# Tuning a minibinder against a COQ10 START domain protein

A lone lysine on a loop supplies the only charged side chain in a binding site otherwise rich in leucine. The site belongs to our target, the coenzyme Q-binding protein COQ10 START domain-containing protein from Meyerozyma.

Target sequence: MQDAVGGLNLLLYKYTVCHNSTNMTKISTSIIIDAPPSKVKEVFLDFKSYPSWNSFVTSIKGDSQEVGSILNVEITPPGKSKQQFKPKIVENSDTKFAWVGSLGSEYIFKGHHQYEFISVENGTKTKLVQSEDFSGILSSPLLYLVKASTLKGFENSNEDLKKKVESS

Starting minibinder, 82 residues: SEEEGGGGEEEEEEAKAKKIKKLEDQIFRLLNEIEPKDDKIIKLRKEGTPEGRKEIKKLKIEILKLLEKIDKKFAKIEKIRQ

Predicted complex (target, then binder):
């Protein structure tokens, strides 16, 4: 009798190696905010306020904003059910914030989410670039289902942040 | 009333969207079932015991069965979209 565990391990290995060798999928969008990067980043990091103004990232909870910290994040993509993630912060500098999240495992579906706070107009305005790189054996079929709603969600979040920053 | 094409076609598209959303929700639930199993594999690897290695093999089989269920649901969504 052949070892079923050995055969399933080979299938999992092939699935992991073959599916992500050719292309990495990226979604990116940006917006201009009429405020300096430091003000935009300050509002961005006020995680407790998110339920009051952000229509896409409806909750962010966590004890720390340091690299390595785990957050509890809730998103509500347009037309989709709410999803909760526990991403880990991998970058938090004056100009960049990034986290890594997954569904199932990093080998199944991994998202590297990034915000860049780019100074423009001699520091009086910010170009906010929001992007995500997706990987994992199910990234292509899952993105086929959710790419449009995810991109629209990113755009809504950018607009909500712009409105929040510019009204204060 | 003789309103056939517009009303019927819109209702058919709503029914397809509802079926697809249900399958999507099922896929995410299956992914949520995989997550704690993967977490346990990571812990057992750090412990490094022979008993842990046997449990890891069992968990990998369970994860592969869940992935097979997810793949069937992707196929079902694709069939609906045709």
């Amino acid at each position: 009798m052949q070892d079923a565990v050995g055969g399933l391990n080979l299938l999992l290995y092939k699935y992991t190696v073959c599916h992500n060798s050719t292309n990495m999928t990226k979604i990116s969008t940006s917006i201009i905010i009429d405020a300096p990067p430091s003000k935009v980043k300050e509002v961005f990091l006020d995680f407790k306020s998110y339920p009051s103004w952000n229509s896409f990232v409806t909750s962010i909870k966590g004890d720390s904003q340091e690299v390595g910290s785990i957050l509890n994040v809730e998103i509500t993509p347009p037309g989709k059910s709410k999803q909760q993630f526990k991403p880990k912060i991998v970058e938090n500098s004056d100009t960049k914030f990034a986290w890594v999240g997954s569904l199932g495992s990093e080998y199944i579906f991994k998202g590297h989410h990034q915000y860049e706070f780019i100074s423009v107009e001699n520091g009086t305005k910010t170009k906010l670039v929001q992007s995500e790189d997706f990987s994992g054996i199910l990234s292509s079929p899952l993105l086929y289902l959710v790419k449009a709603s995810t991109l629209k969600g990113f755009e809504n979040s950018n607009e909500d942040l712009k409105k929040k920053v510019e009204s204060s | 009333s003789e309103e056939e094409g517009g009303g019927g076609e819109e209702e058919e598209e709503e029914a397809k969207a509802k079926k697809i959303k249900k399958l999507e929700d099922q896929i995410f639930r299956l992914l949520n079932e995989i997550e704690p199993k993967d977490d346990k594999i990571i812990k057992l690897r750090k412990e490094g015991t022979p008993e842990g290695r046997k449990e890891i093999k069992k968990l990998k089989i369970e994860i592969l069965k869940l992935l097979e269920k997810i793949d069937k649901k992707f196929a079902k969504i694709e069939k609906i979209r045709q």

Every structure and every effect on binding described here came from computation, not measurement.

The starting binder met the target with two helices. Phe28 and Leu31 on the first and Phe74 on the second gathered around target Leu142, while binder Lys21, Glu24 and Asp25 made polar contacts with the target loop carrying Lys80 and Ser81. A script built each candidate by mutating the baseline, the best design up to that point.

## Phenylalanine 28 to glycine, glutamate 35 to glycine, phenylalanine 74 to isoleucine

The first candidate changed phenylalanine 28 and glutamate 35 to glycine and phenylalanine 74 to isoleucine, and was predicted to weaken binding severely. No reliable pose emerged. Binder Phe28 had covered target Gln83, Leu103, Leu142 and Val146, Glu35 had rested on target Gly104, and Phe74 had lain against target Leu138, Pro141, Leu142 and Leu145. Lost hydrophobic surface and glycine's tendency to loosen helices could both have contributed.

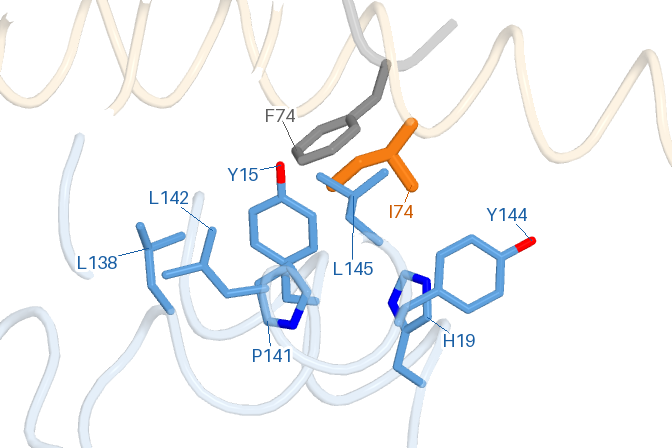
Phenylalanine 74 to isoleucine, with the old side chain in gray, the new one in orange and target residues including Leu138, Pro141, Leu142 and Leu145 in blue. Throughout, dashed lines are the polar contacts of just the one model drawn; the text goes by what most predictions agree on, which may be fewer bonds.

## Phenylalanine 28 to leucine

On its own, phenylalanine 28 to leucine was predicted to weaken binding greatly, and the binder could not be placed with confidence. Leucine is hydrophobic too, but probably could not span the surface between target Leu103 and Val146 as the broad ring had.

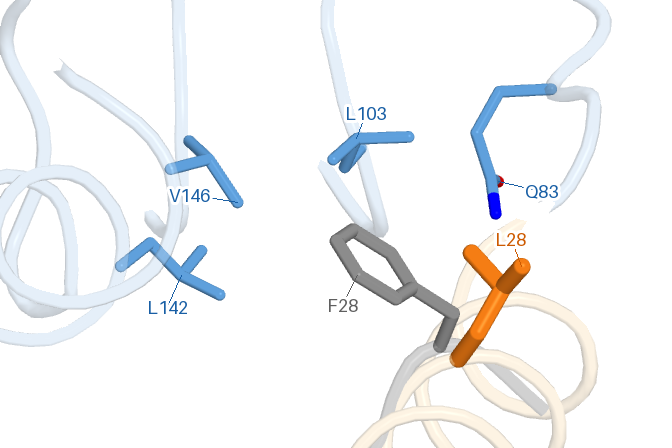
Phenylalanine 28 to leucine, overlaid on the earlier pose beside target Gln83, Leu103, Leu142 and Val146.

## Leucine 31 to methionine

Predicted binding became far weaker with leucine 31 to methionine. The leucine had nestled against target Leu103 and Leu142, whereas this candidate had no dependable pose. A compact, branched side chain may suit that space better than a long, flexible one.

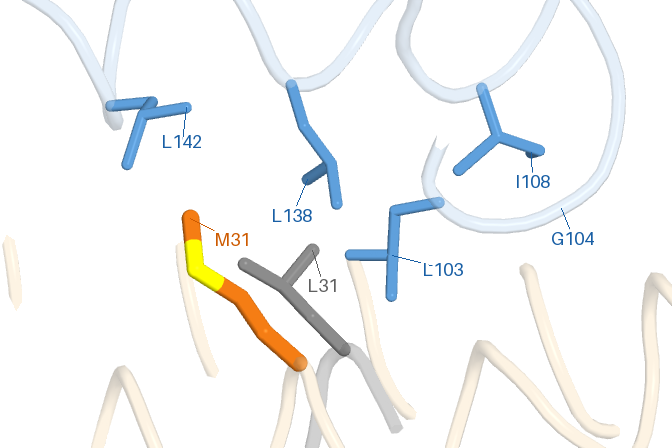
Leucine 31 to methionine, with target Leu103, Ile108, Leu138 and Leu142.

## Glutamate 24 to threonine

Mutating glutamate 24 to threonine was predicted to strengthen binding, and this candidate became the baseline. A salt bridge to target Lys80 gave way to packing against target Leu145. Exposed salt bridges often contribute little because water competes for both charges, so setting threonine's methyl group near a leucine was plausibly a good trade.

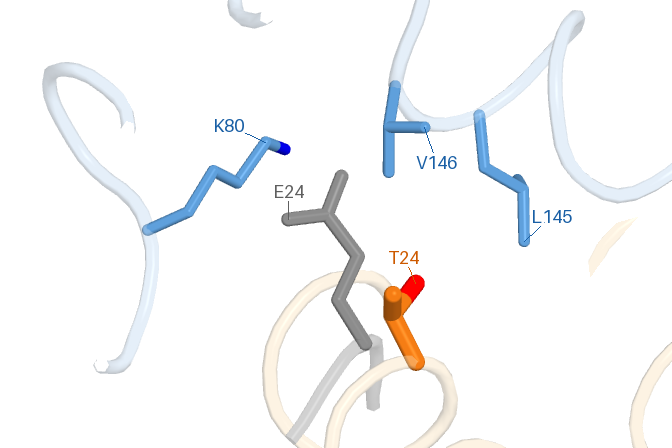
Glutamate 24 to threonine, with target Lys80, Leu145 and Val146.

## Arginine 81 to lysine

Near the end of the binder's second helix, arginine 81 to lysine left predicted binding essentially unchanged. Arginine had both hydrogen-bonded to and leaned on target Tyr144, which lysine only grazed, suggesting that this contact added little. The baseline kept its arginine.

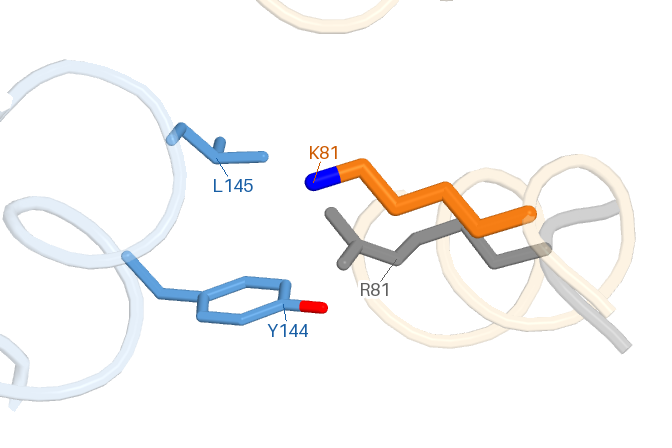
Arginine 81 to lysine, with target Tyr144 and Leu145.

## Lysine 21 to valine

Lysine 21 to valine made no appreciable difference to predicted binding and was not kept. The hydrogen bond to target Ser81 disappeared, valine merely brushed target Gly79 and Lys80, and binder Leu67 lost touch with target Ile108. Neither lost contact appeared essential.

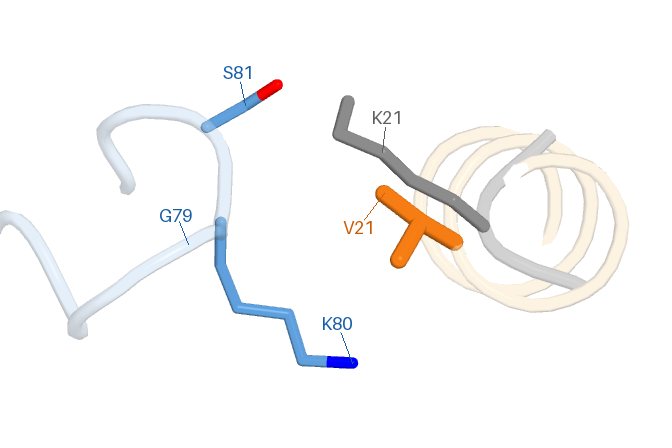
Lysine 21 to valine, with target Gly79, Lys80 and Ser81.

## Aspartate 25 to tyrosine

The next mutation, aspartate 25 to tyrosine, was predicted to weaken binding. Aspartate had hydrogen-bonded to target Ser81, but tyrosine found no lasting partner, and binder Leu64 also parted from target Leu12. The bulky ring probably could not put its hydroxyl where the short carboxylate had been.

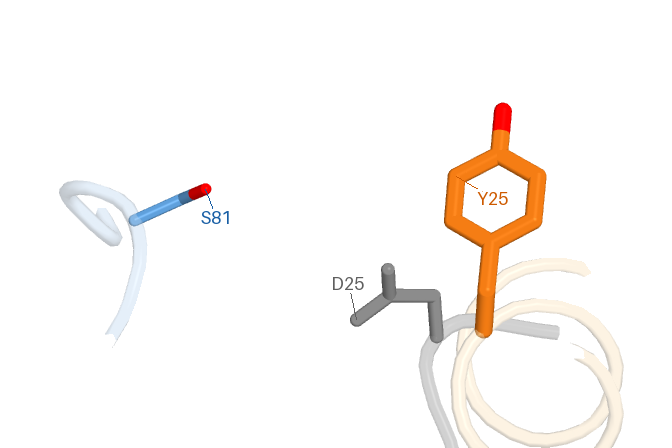
Aspartate 25 to tyrosine, with target Ser81.

## Glutamate 35 to tyrosine

A steep drop in predicted binding followed glutamate 35 to tyrosine, and no convincing pose remained. Glutamate had lain against target Gly104. Because glycine has no side chain, that meant a close approach to the loop's backbone, perhaps too close for a rigid ring.

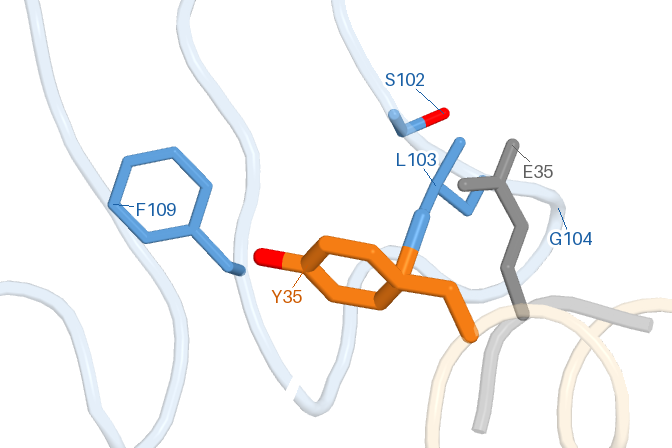
Glutamate 35 to tyrosine, with target Ser102, Leu103, Gly104 and Phe109.

## Aspartate 25 to serine

Aspartate 25 to serine was predicted to weaken binding. The hydrogen bond to target Ser81 was lost, with nothing steady in its place. Since large and small replacements both fell short, aspartate's particular reach and hydrogen-bond-accepting oxygens probably mattered.

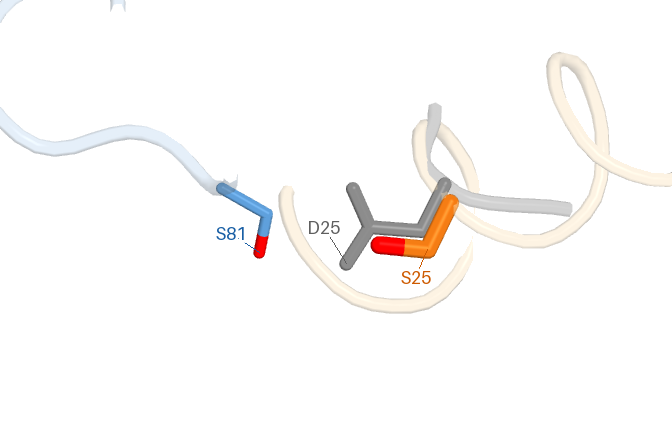
Aspartate 25 to serine, with target Ser81.

## Phenylalanine 28 to leucine, glutamate 35 to lysine, glutamate 68 to leucine

Together, phenylalanine 28 to leucine, glutamate 35 to lysine and glutamate 68 to leucine were predicted to weaken binding. Of the ring's former partners, binder Leu28 kept only target Leu142. Binder Lys35 still met target Gly104, but position 68, on the second helix, lost its contact with target Leu8.

Binder Asp25 and Leu31 also let go of target Ser81 and Leu142, respectively. The ring may have helped seat its neighbours, although the other mutations could share the blame. The contacts did not explain why this candidate held a pose when the earlier Leu28 candidate had not.

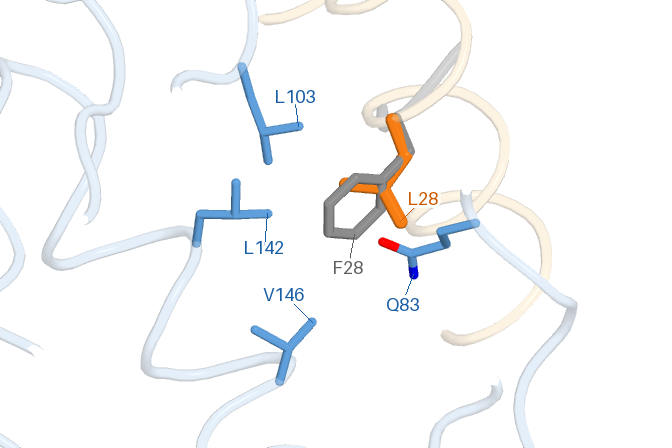
Phenylalanine 28 to leucine, with target Gln83, Leu103, Leu142 and Val146.

## Aspartate 25 to glutamine, glutamate 35 to isoleucine, glutamate 78 to alanine

Combining aspartate 25 to glutamine, glutamate 35 to isoleucine and glutamate 78 to alanine was predicted to weaken binding sharply, leaving the pose uncertain. The first two positions had contacted target Ser81 and Gly104, while binder Glu78, on the second helix, had no consistent partner. That made the first two mutations likelier causes, though neither was tested alone.

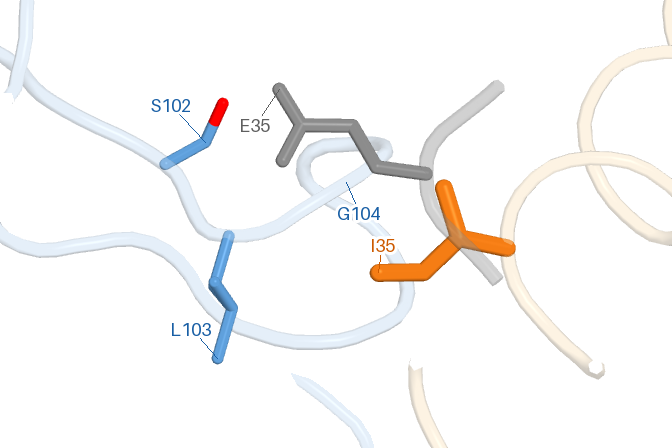
Glutamate 35 to isoleucine, with target Ser102, Leu103 and Gly104.

## Leucine 31 to glutamate

With leucine 31 to glutamate, binding was predicted to weaken drastically, and no trustworthy pose was found. Holding the old arrangement would have pressed a negative charge against target Leu103 and Leu142, which could offer little in return for the water it would shed.

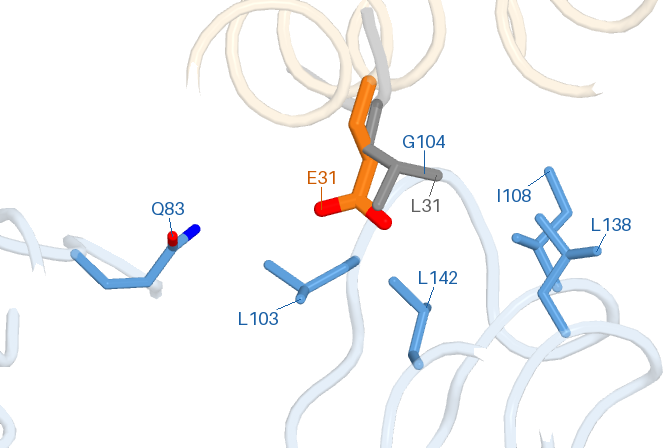
Leucine 31 to glutamate, overlaid on the earlier pose beside target Leu103, Ile108, Leu138 and Leu142.

## Phenylalanine 74 to proline

Phenylalanine 74 to proline gave much weaker predicted binding and no well-defined complex. The mutation removed the ring that had lain along the target helix around Pro141 and Leu142. Proline also lacks the backbone amide hydrogen that helices rely on, so it may have distorted the binder's second helix.

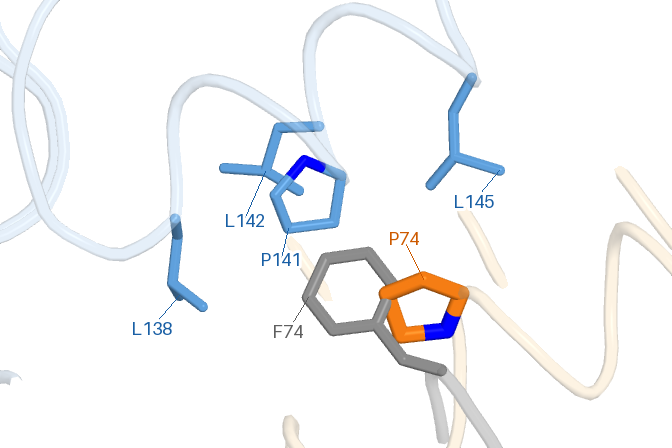
Phenylalanine 74 to proline, with target Leu138, Pro141, Leu142 and Leu145.

## Lysine 21 to asparagine

Changing lysine 21 to asparagine was predicted to strengthen binding, so Asn21 joined Thr24 in the baseline. The position's hydrogen bond moved from target Ser81 to Lys80, while binder Leu64 lost its contact with target Leu12. Valine had removed the same positive charge without benefit, which pointed to the new hydrogen bond as the likely gain.

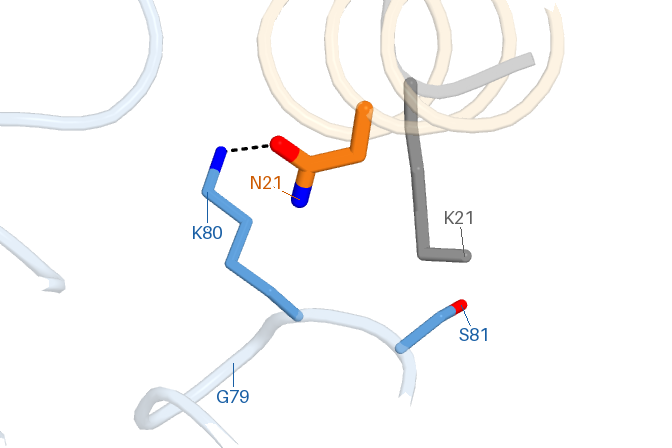
Lysine 21 to asparagine, with target Gly79, Lys80 and Ser81.

## Phenylalanine 28 to arginine, glutamate 35 to phenylalanine, lysine 57 to histidine

The candidate carrying phenylalanine 28 to arginine, glutamate 35 to phenylalanine and lysine 57 to histidine was predicted to weaken binding heavily. Its placement was unresolved. Binder Lys57 had made no regular target contact, so suspicion fell on the charge introduced near target Leu142 and the ring introduced near target Gly104, though their effects could not be separated.

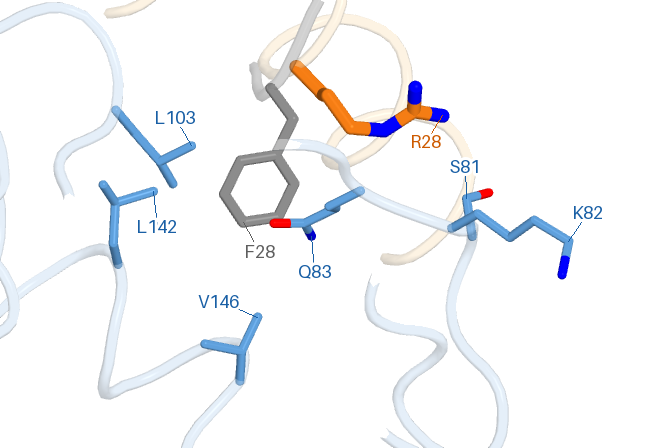
Phenylalanine 28 to arginine, overlaid on the earlier pose beside target Gln83, Leu103, Leu142 and Val146.

## Glutamate 35 to threonine, aspartate 38 to asparagine, isoleucine 77 to valine

As a group, glutamate 35 to threonine, aspartate 38 to asparagine and isoleucine 77 to valine were predicted to strengthen binding, and all were kept. Binder Thr35 hydrogen-bonded to the backbone of target Gly104, where glutamate had only rested. Binder Asn38 stayed against target Ser105, and Val77 just skimmed target Leu145, which isoleucine had packed against. The binder's unchanged Asn32 also gained a hydrogen bond to target Gln83. The new polar contacts may have outweighed the lost packing, but no single mutation could be credited.

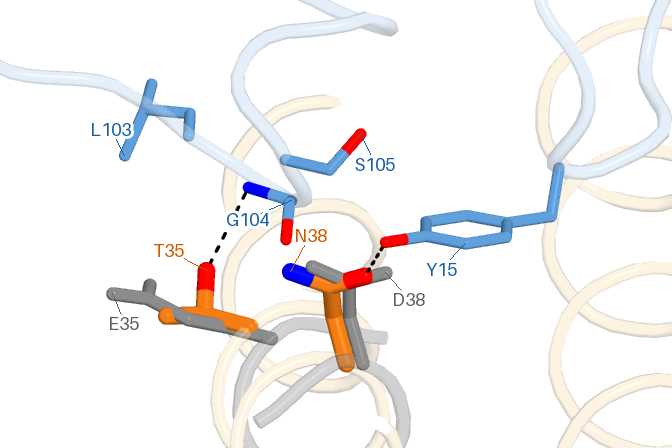
Aspartate 38 to asparagine and glutamate 35 to threonine, with target Tyr15, Leu103, Gly104 and Ser105.

## What this target wants from a binder

That last candidate was the best overall. Carrying Asn21, Thr24, Thr35, Asn38 and Val77, it had a confidently modelled interface and was predicted to bind far more strongly than the starting design.

Final sequence: SEEEGGGGEEEEEEAKAKKINKLTDQIFRLLNEITPKNDKIIKLRKEGTPEGRKEIKKLKIEILKLLEKIDKKFAKVEKIRQ

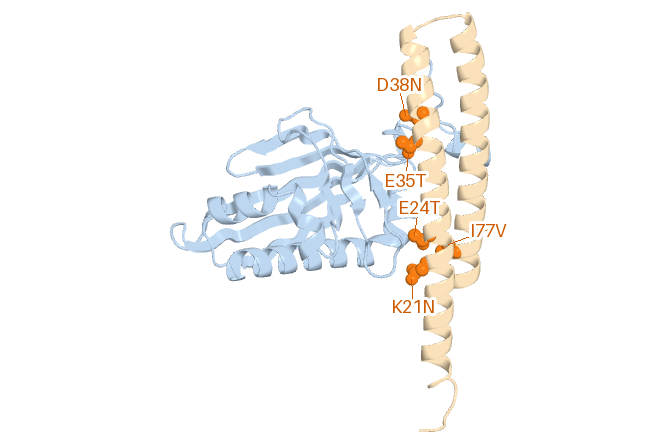
The whole final complex, with the target in pale blue, the binder in pale orange and side chains that differ from the start as orange spheres.

The predictions favored a hydrophobic core of binder Phe28, Leu31 and Phe74 set against target Leu103 and the helix around Leu142. Shape seemed to count as much as greasiness, since even leucine at 28 or methionine at 31 was costly. The case for a ring at 74 was less direct, because only proline was tried there alone.

Around that core, they favored short polar side chains on the binder: asparagine at 21 for target Lys80, threonine at 24 for target Leu145, aspartate at 25 for target Ser81 and, as part of a combined change, threonine at 35 for the backbone of target Gly104. They were indifferent between arginine and lysine at binder position 81. They argued against shrinking the core or adding charge to it, replacing Asp25, placing an aromatic ring at 35, or putting proline at 74.